Client: Which surface of the target does this minibinder cover?

Consultant: It covers a patch of strands and neighboring loops on bacterial HisH, a subunit of imidazole glycerol phosphate synthase. Every structure and binding outcome here is predicted, and none is measured.

Client: The target sequence is: MTKPGIAIVDYGLGNVRSIGNGVEKVGGEPVLTRDPAQILAADGLVLPGVGSFVSGMERLAGCGLIDCIREYAAGGKPMIGICLGMQLLFEQGEEFGVTAGLALLSGEVKLLPPVAKLPHMAWNGIAPPAPGRWDGTPFAGVRPGEDMYFVHSYAAVAGNESDVLSVTDFGGHSFVSAVQRGNITGCQFHPEKSGAEGLAILAAWVDSCR

The 69-residue starting binder is: QRELTADEIIDFLIDDGIFDDNGDVADDLDANTLAFLAAMFGMTKEELAEFFKERGIFELKNGKVVRLN

In silico complex, binder last:
Amino acid sequence: MTKPGIAIVDYGLGNVRSIGNGVEKVGGEPVLTRDPAQILAADGLVLPGVGSFVSGMERLAGCGLIDCIREYAAGGKPMIGICLGMQLLFEQGEEFGVTAGLALLSGEVKLLPPVAKLPHMAWNGIAPPAPGRWDGTPFAGVRPGEDMYFVHSYAAVAGNESDVLSVTDFGGHSFVSAVQRGNITGCQFHPEKSGAEGLAILAAWVDSCR
Amino acid sequence: QRELTADEIIDFLIDDGIFDDNGDVADDLDANTLAFLAAMFGMTKEELAEFFKERGIFELKNGKVVRLN
Repeated sequence: MTKPGIAIVDYGLGNVRSIGNGVEKVGGEPVLTRDPAQILAADGLVLPGVGSFVSGMERLAGCGLIDCIREYAAGGKPMIGICLGMQLLFEQGEEFGVTAGLALLSGEVKLLPPVAKLPHMAWNGIAPPAPGRWDGTPFAGVRPGEDMYFVHSYAAVAGNESDVLSVTDFGGHSFVSAVQRGNITGCQFHPEKSGAEGLAILAAWVDSCR
Repeated sequence: QRELTADEIIDFLIDDGIFDDNGDVADDLDANTLAFLAAMFGMTKEELAEFFKERGIFELKNGKVVRLN
């Protein structure tokens, strides 16, 4: 069998069922787990989640997973943060006060400016910040402008422009809708809910775990 | 670009445990769960309730979620 083992971190904040189904559909072997040994042994790691930045970090800490996730990331195997999971990759979040994140990526998570109705609950386009940025990444097969499924009011402000993989327009304001630095990928949208194009991103990422 | 439909939002809320697998309002929806949703959306509980009421999804009556068809 050539199916990569994909650990999906189950720290008690939602949507792991849909992500697990998506991983299985695209040829991965999903394992929902909060066991550090299973996480560190996986071929790929999904950090999911919905909810507040502070709740996400409190749940990771309460499950004893912060050091394990940082160790996994340092090991060079692929990981992807989805929605809240992308946000937690950053140094801090401002949702309900200031909370330290996993600090795997430079930057912070802030409320989107109210230039359009919040929360951002829409199918909305993703685009590379520069021509060719998607080459060699899980986004390589996606056409710029393809709509993805967004449900959020907070978004990352990347400290390093080179980490930005995708941008999205919110009422004339451009926000970071995806990041990639080395083995670490994050997306603010839900690829598991974004139809064929979202599943294509997930499939390419799962394939990179082989 | 388009707004999510009510059905798409309800499907998302099922993933969070607000509605059960049959689409019925979970009996234990309370101030903590609504605070969790408000945090996810960056709104107060009152703002979130009005937001979903405006979209025809649900409203709060006496601290309970009432589905709006």

Is F12I positive, negative or null for affinity?

Consultant: Negative, by prediction. F12, in the binder's first helix, nestles among target V50, Y149, V151, H190 and K193. With isoleucine, the binder cannot be placed reliably, which suggests that a smaller, branched side chain fills this space poorly.

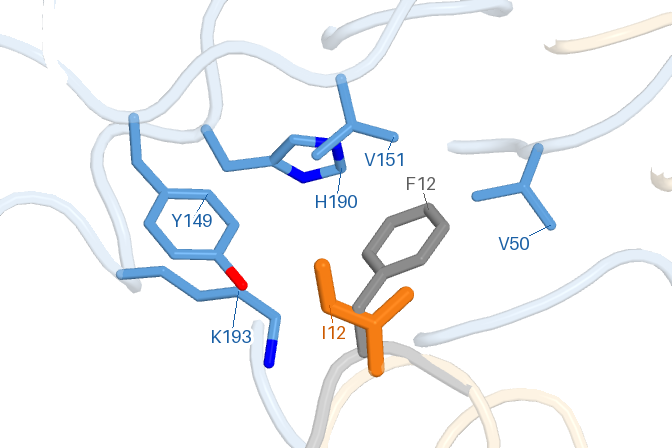
F12I is shown with the old side chain in gray, the new in orange, and target V50, Y149, V151, H190 and K193 in blue. Dashes in these pictures mark polar contacts in a single prediction; the discussion ignores those that don't recur across predictions.

Client: Before I order L4Q, does it hurt binding?

Consultant: Yes, predicted binding suffers. Binder loop residue L4 pairs its backbone with target M121 and rests against M121, A122 and Y149. The variant's pose is uncertain, but a polar amide probably suits this greasy spot badly.

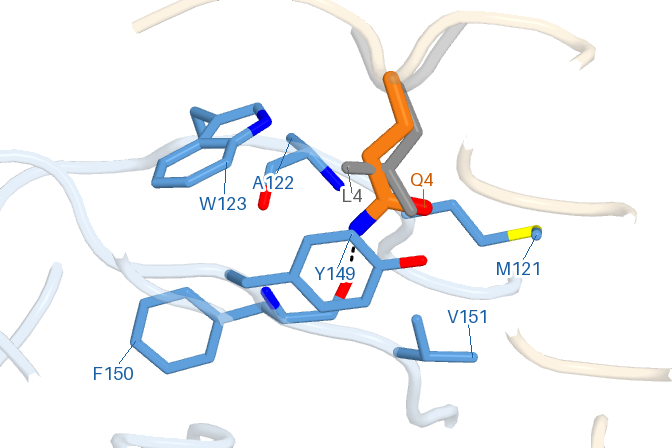
L4Q is shown with target M121, A122, W123 and Y149.

Client: Does E8K raise, lower or preserve binding?

Consultant: It lowers predicted binding sharply. E8, in the first helix, lies against target W123 and hydrogen bonds to it, while also making a backbone hydrogen bond with target Y149. The variant has no dependable pose, perhaps because lysine cannot accept a hydrogen bond as glutamate does. The starting design remains the parent.

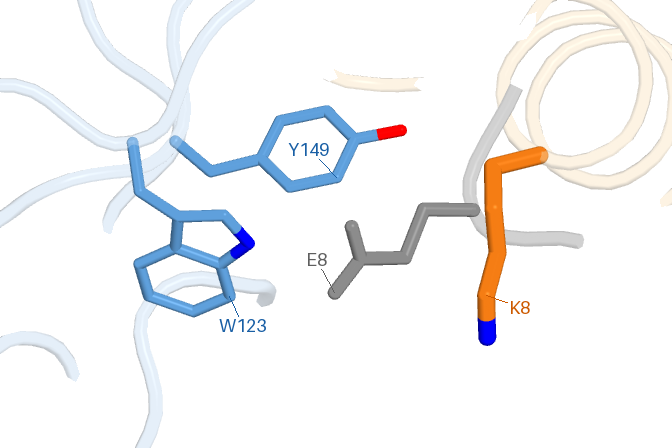
E8K is shown with target W123 and Y149.

Client: Is I9W+D16F a better binder than the parent?

Consultant: Yes, it is predicted to be far better and becomes the parent. In the first helix, W9 touches target M121 as isoleucine does. D16 only grazes target G14 and V50, whereas F16 settles against V50. Replacing a charge with a ring beside valine plausibly helps, though this variant alone cannot divide the credit.

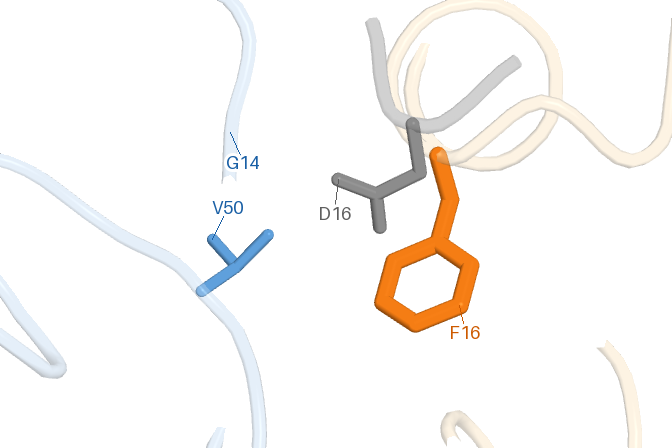
D16F is shown with target G14 and V50.

Client: Is F36D worse at binding than the parent?

Consultant: No, it is predicted to be better and is kept. In the second helix, F36 skims target S55 and R59, while D36 skims S52 and S55. Aspartate may suit this polar rim better. Elsewhere, binder E8 gains contacts with target Y149, and binder D11 forms a salt bridge with target K193.

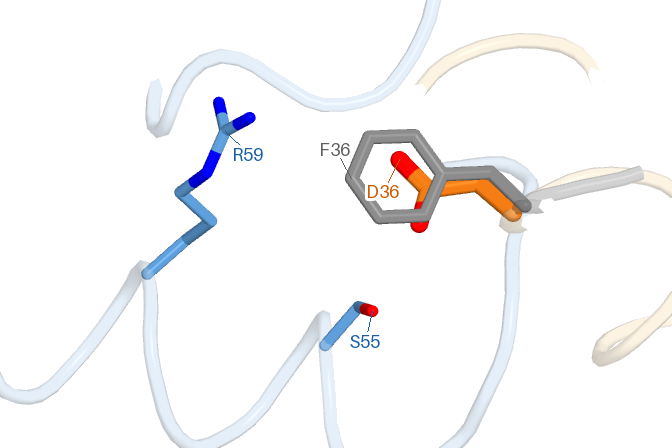
F36D is shown with target S55 and R59.

Client: Does D21Y make the binder stickier?

Consultant: No, it is about equally sticky as modelled, so the parent stays. This binder loop position trades a salt bridge with target R17 for a hydrogen bond to target N15 and packing against both, apparently an even exchange.

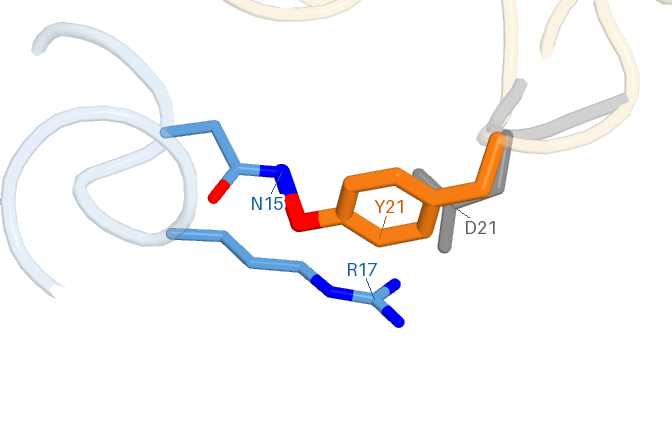
D21Y is shown with target N15 and R17.

Client: How does D36P rate for affinity?

Consultant: Negative, the prediction says, so D36 stays. Its light touch on target S52 and S55 gives way to no lasting contact. Proline also lacks a backbone amide hydrogen and may disturb the second helix.

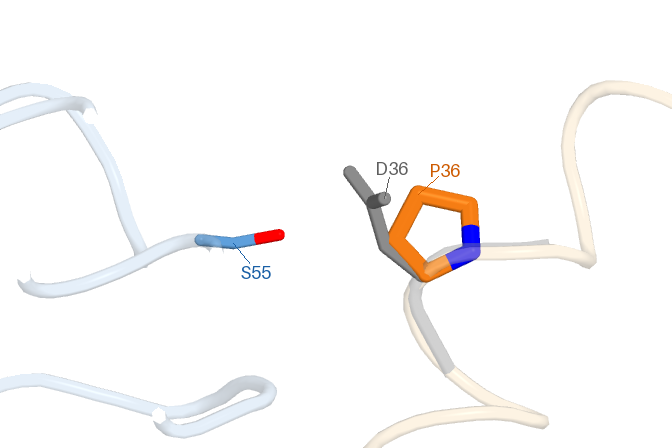
D36P is shown with target S55.

Client: Would L4V+D21L hurt binding if I ordered it?

Consultant: No, it is computed to be essentially neutral, and the parent stands. Binder V4 loses the backbone bond to target M121 but still touches M121, A122 and Y149. Binder L21 leans on target R17 without the salt bridge. Set beside L4Q, this suggests that position 4 mainly needs nonpolar character.

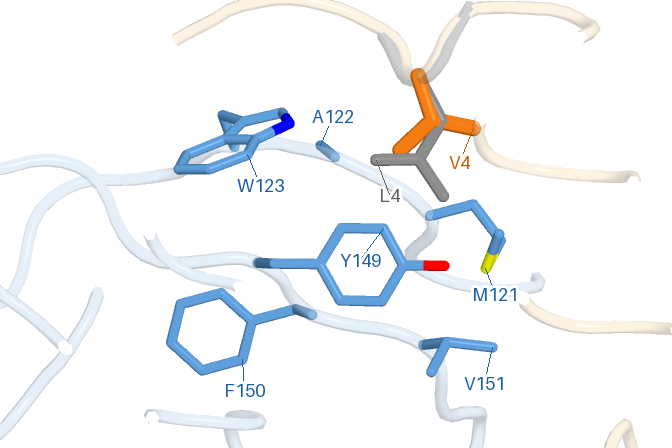
L4V is shown with target M121, A122, W123 and Y149.

Client: Does W9I raise, lower or preserve binding?

Consultant: It raises predicted binding, so this reversion is carried forward. I9 keeps tryptophan's contact with target M121 and gives up V151, while binder F41 and F52 now reach M121. The smaller side chain may let them close in. It also points to D16F as the likely source of the earlier gain.

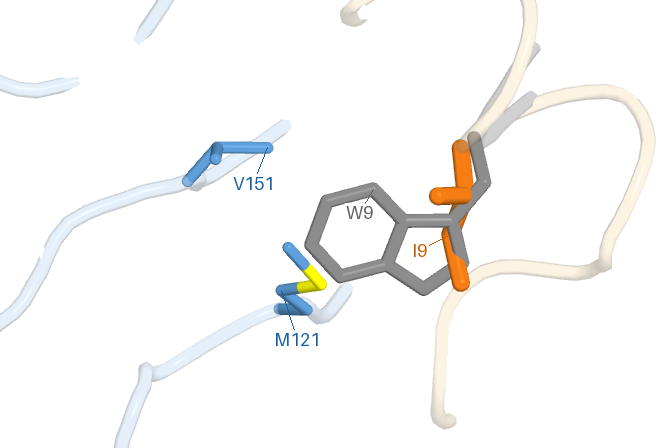
W9I is shown with target M121 and V151.

Client: Is the Q1H version a better binder?

Consultant: No, the predictions put them on par, and Q1 stays. At the binder's tip, histidine still touches target N124 but swaps the hydrogen bond there for a backbone one with target D147.

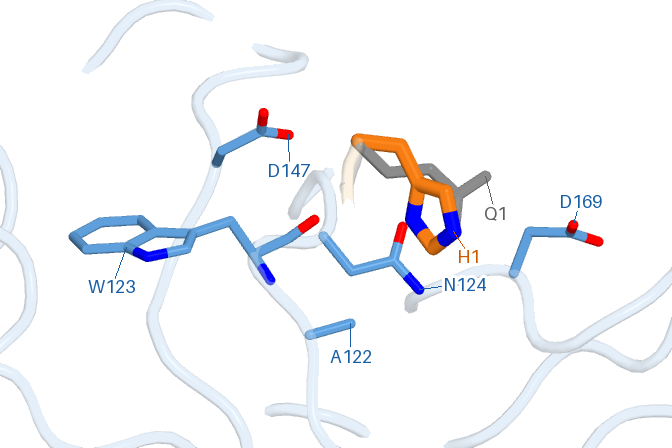
Q1H is shown with target N124 and D147.

Client: Is D15T worse than the parent?

Consultant: No, predicted binding is comparable, and D15 stays. This first-helix aspartate hydrogen bonds to target S18 and pairs with K193, but sits near the target's negative E192. Threonine keeps the backbone bond to target N15, touches V50 and hydrogen bonds to K193. Less repulsion may offset the lost salt bridge.

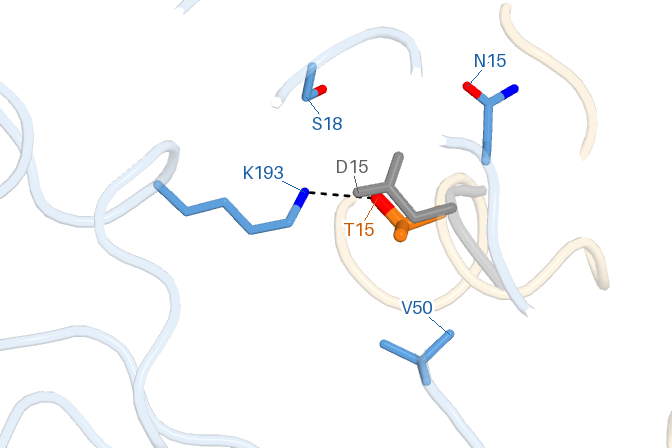
D15T is shown with target N15, S18, V50 and K193.

Client: Does A39M make it stickier?

Consultant: No, it is expected to be about as sticky and is not kept. A39, in the second helix, brushes target S52, E95 and Y154. Methionine lies against target S52, E95 and F96, but extra contact here seems to add little.

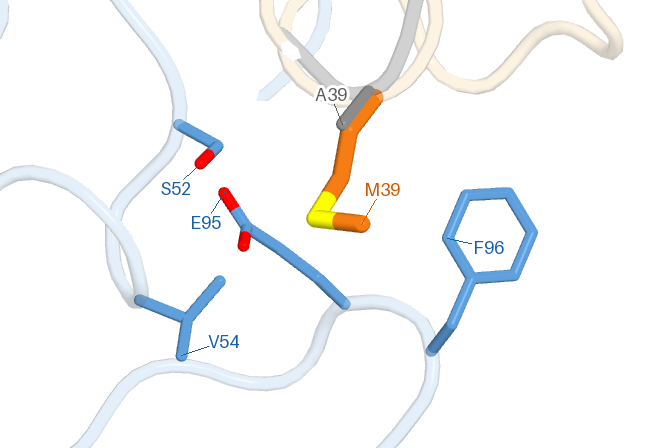
A39M is shown with target S52, V54, E95 and F96.

Client: Is F12Q+D15I positive, negative or null?

Consultant: Negative for predicted affinity, so it is dropped. Binder Q12 keeps target V151 and hydrogen bonds to Y149 but loses V50. Binder I15 merely rests on target N15, without aspartate's polar bonds. The salt bridges from binder D11 and D21 also disappear. Either substitution could be responsible.

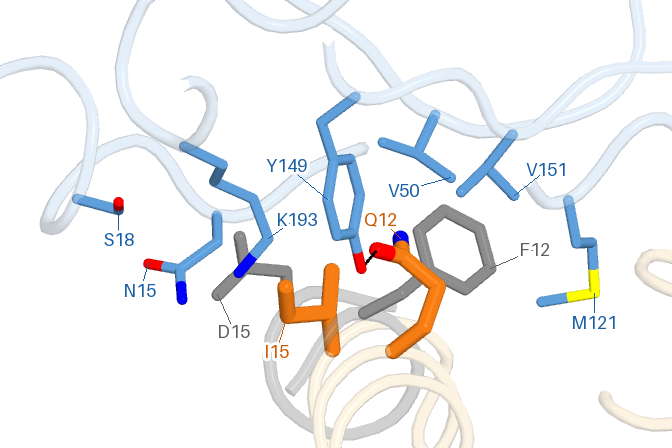
F12Q+D15I is shown with target N15, S18, V50, Y149, V151 and K193.

Client: Before F16V+I57S goes on the order sheet, does it hurt?

Consultant: Yes, predicted binding suffers greatly, and the parent stands. Binder F16 covers target V50 and G51, while valine reaches only V50. Position 57, in a binder strand, has no stable target contact either way. Lost coverage or a fold loosened by serine could explain it, and the two cannot be separated here.

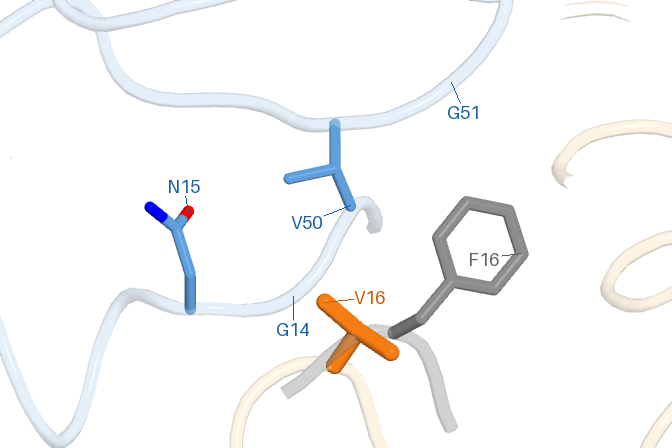
F16V is shown with target G14, N15, V50 and G51.

Client: What does Q1M+A39K do to binding?

Consultant: It preserves predicted binding and is not adopted. Binder M1 lies against target A122 and N124, losing the hydrogen bond to N124. Binder K39 reaches target S52 and F96, while its neighbor M40 loses target V50. These changes appear to balance.

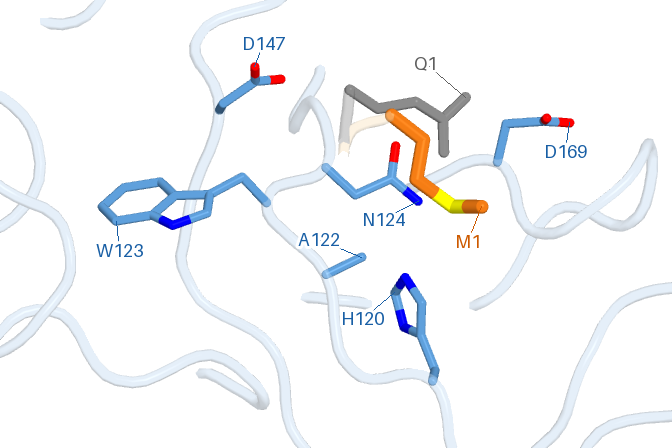
Q1M is shown with target A122, W123 and N124.

Client: Is G42Q+F51H a better binder than the parent?

Consultant: No, they are modelled as on par, so the parent stays. Binder loop residue G42 grazes target S153 and Y154, whereas glutamine rests on L111 and Y154. In the third helix, H51 keeps phenylalanine's contact with target P119 but loses M121. A gain may mask a loss, or both may matter little.

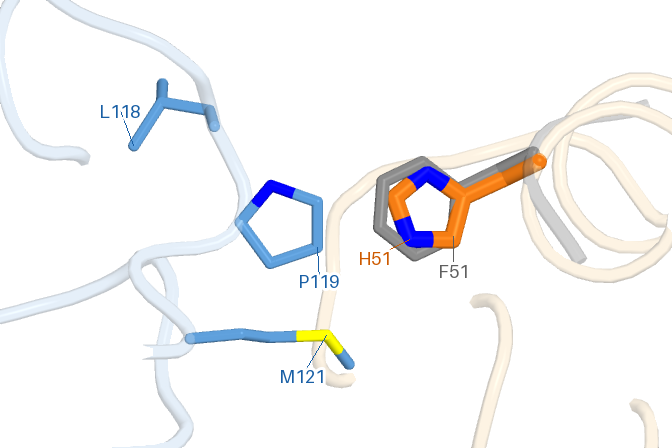
F51H is shown with target L118, P119 and M121.

Client: Is R2K worse at binding?

Consultant: No, the predictions are comparable, and R2 stays. Lysine in this binder loop loses arginine's packing against target W123 but keeps the backbone pairing with it, which may be what counts.

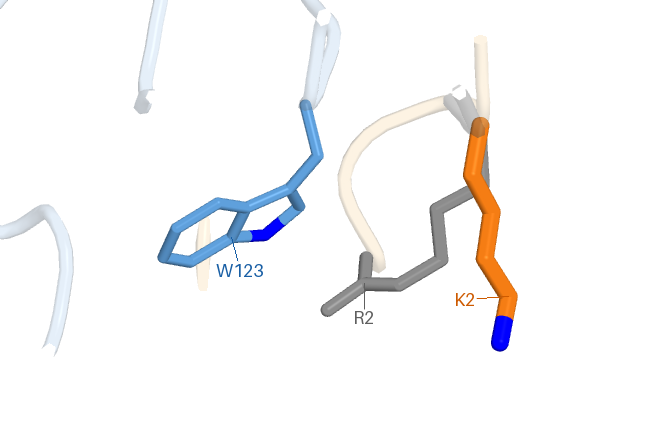
R2K is shown with target W123.

Client: Does Q1M alone make the binder stickier?

Consultant: No, it is computed to be about equally sticky and is not kept. Methionine again replaces the hydrogen bond to target N124 with packing across A122 and N124, suggesting a tolerant position.

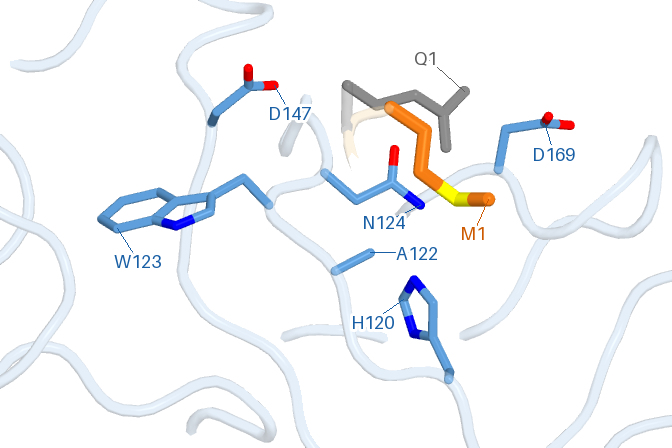
Q1M is shown with target A122, N124 and D147.

Client: Which design is best overall?

Consultant: The starting binder with D16F+F36D. It is predicted to bind far better than the start, with a confidently modelled interface in which binder D36 hydrogen bonds to target S55. Its sequence is: QRELTADEIIDFLIDFGIFDDNGDVADDLDANTLADLAAMFGMTKEELAEFFKERGIFELKNGKVVRLN

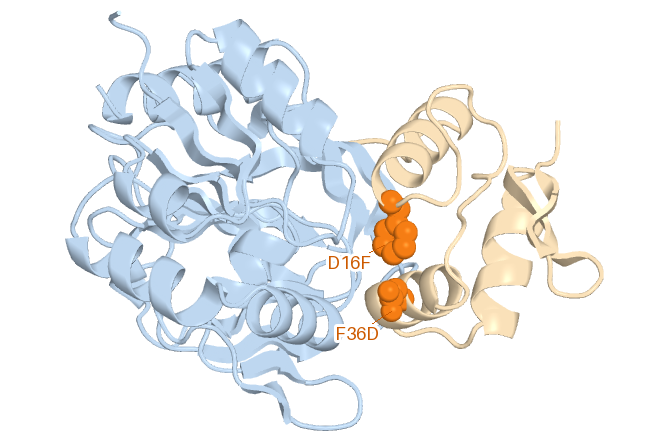
The final complex shows the target in pale blue, the binder in pale orange, and the side chains of D16F+F36D as orange spheres.

Client: What does this target want from a binder?

Consultant: The predictions favor a nonpolar center edged with polar groups. On the binder, that means phenylalanines at 12 and probably 16 over target V50, G51 and V151, and a nonpolar residue at 4. Around target M121, they prefer isoleucine to tryptophan at binder position 9, alongside F41 and F52. At the edges, they favor glutamate at 8 facing target W123, and aspartate at 36 near target S55.

Binder positions 1, 2, 21 and 39 tolerate the substitutions tried, and 15 accepts threonine, which keeps polar bonds. The predictions argue against lysine at 8 especially, and against glutamine at 4, isoleucine at 12, proline at 36, and the pairs F12Q+D15I and F16V+I57S.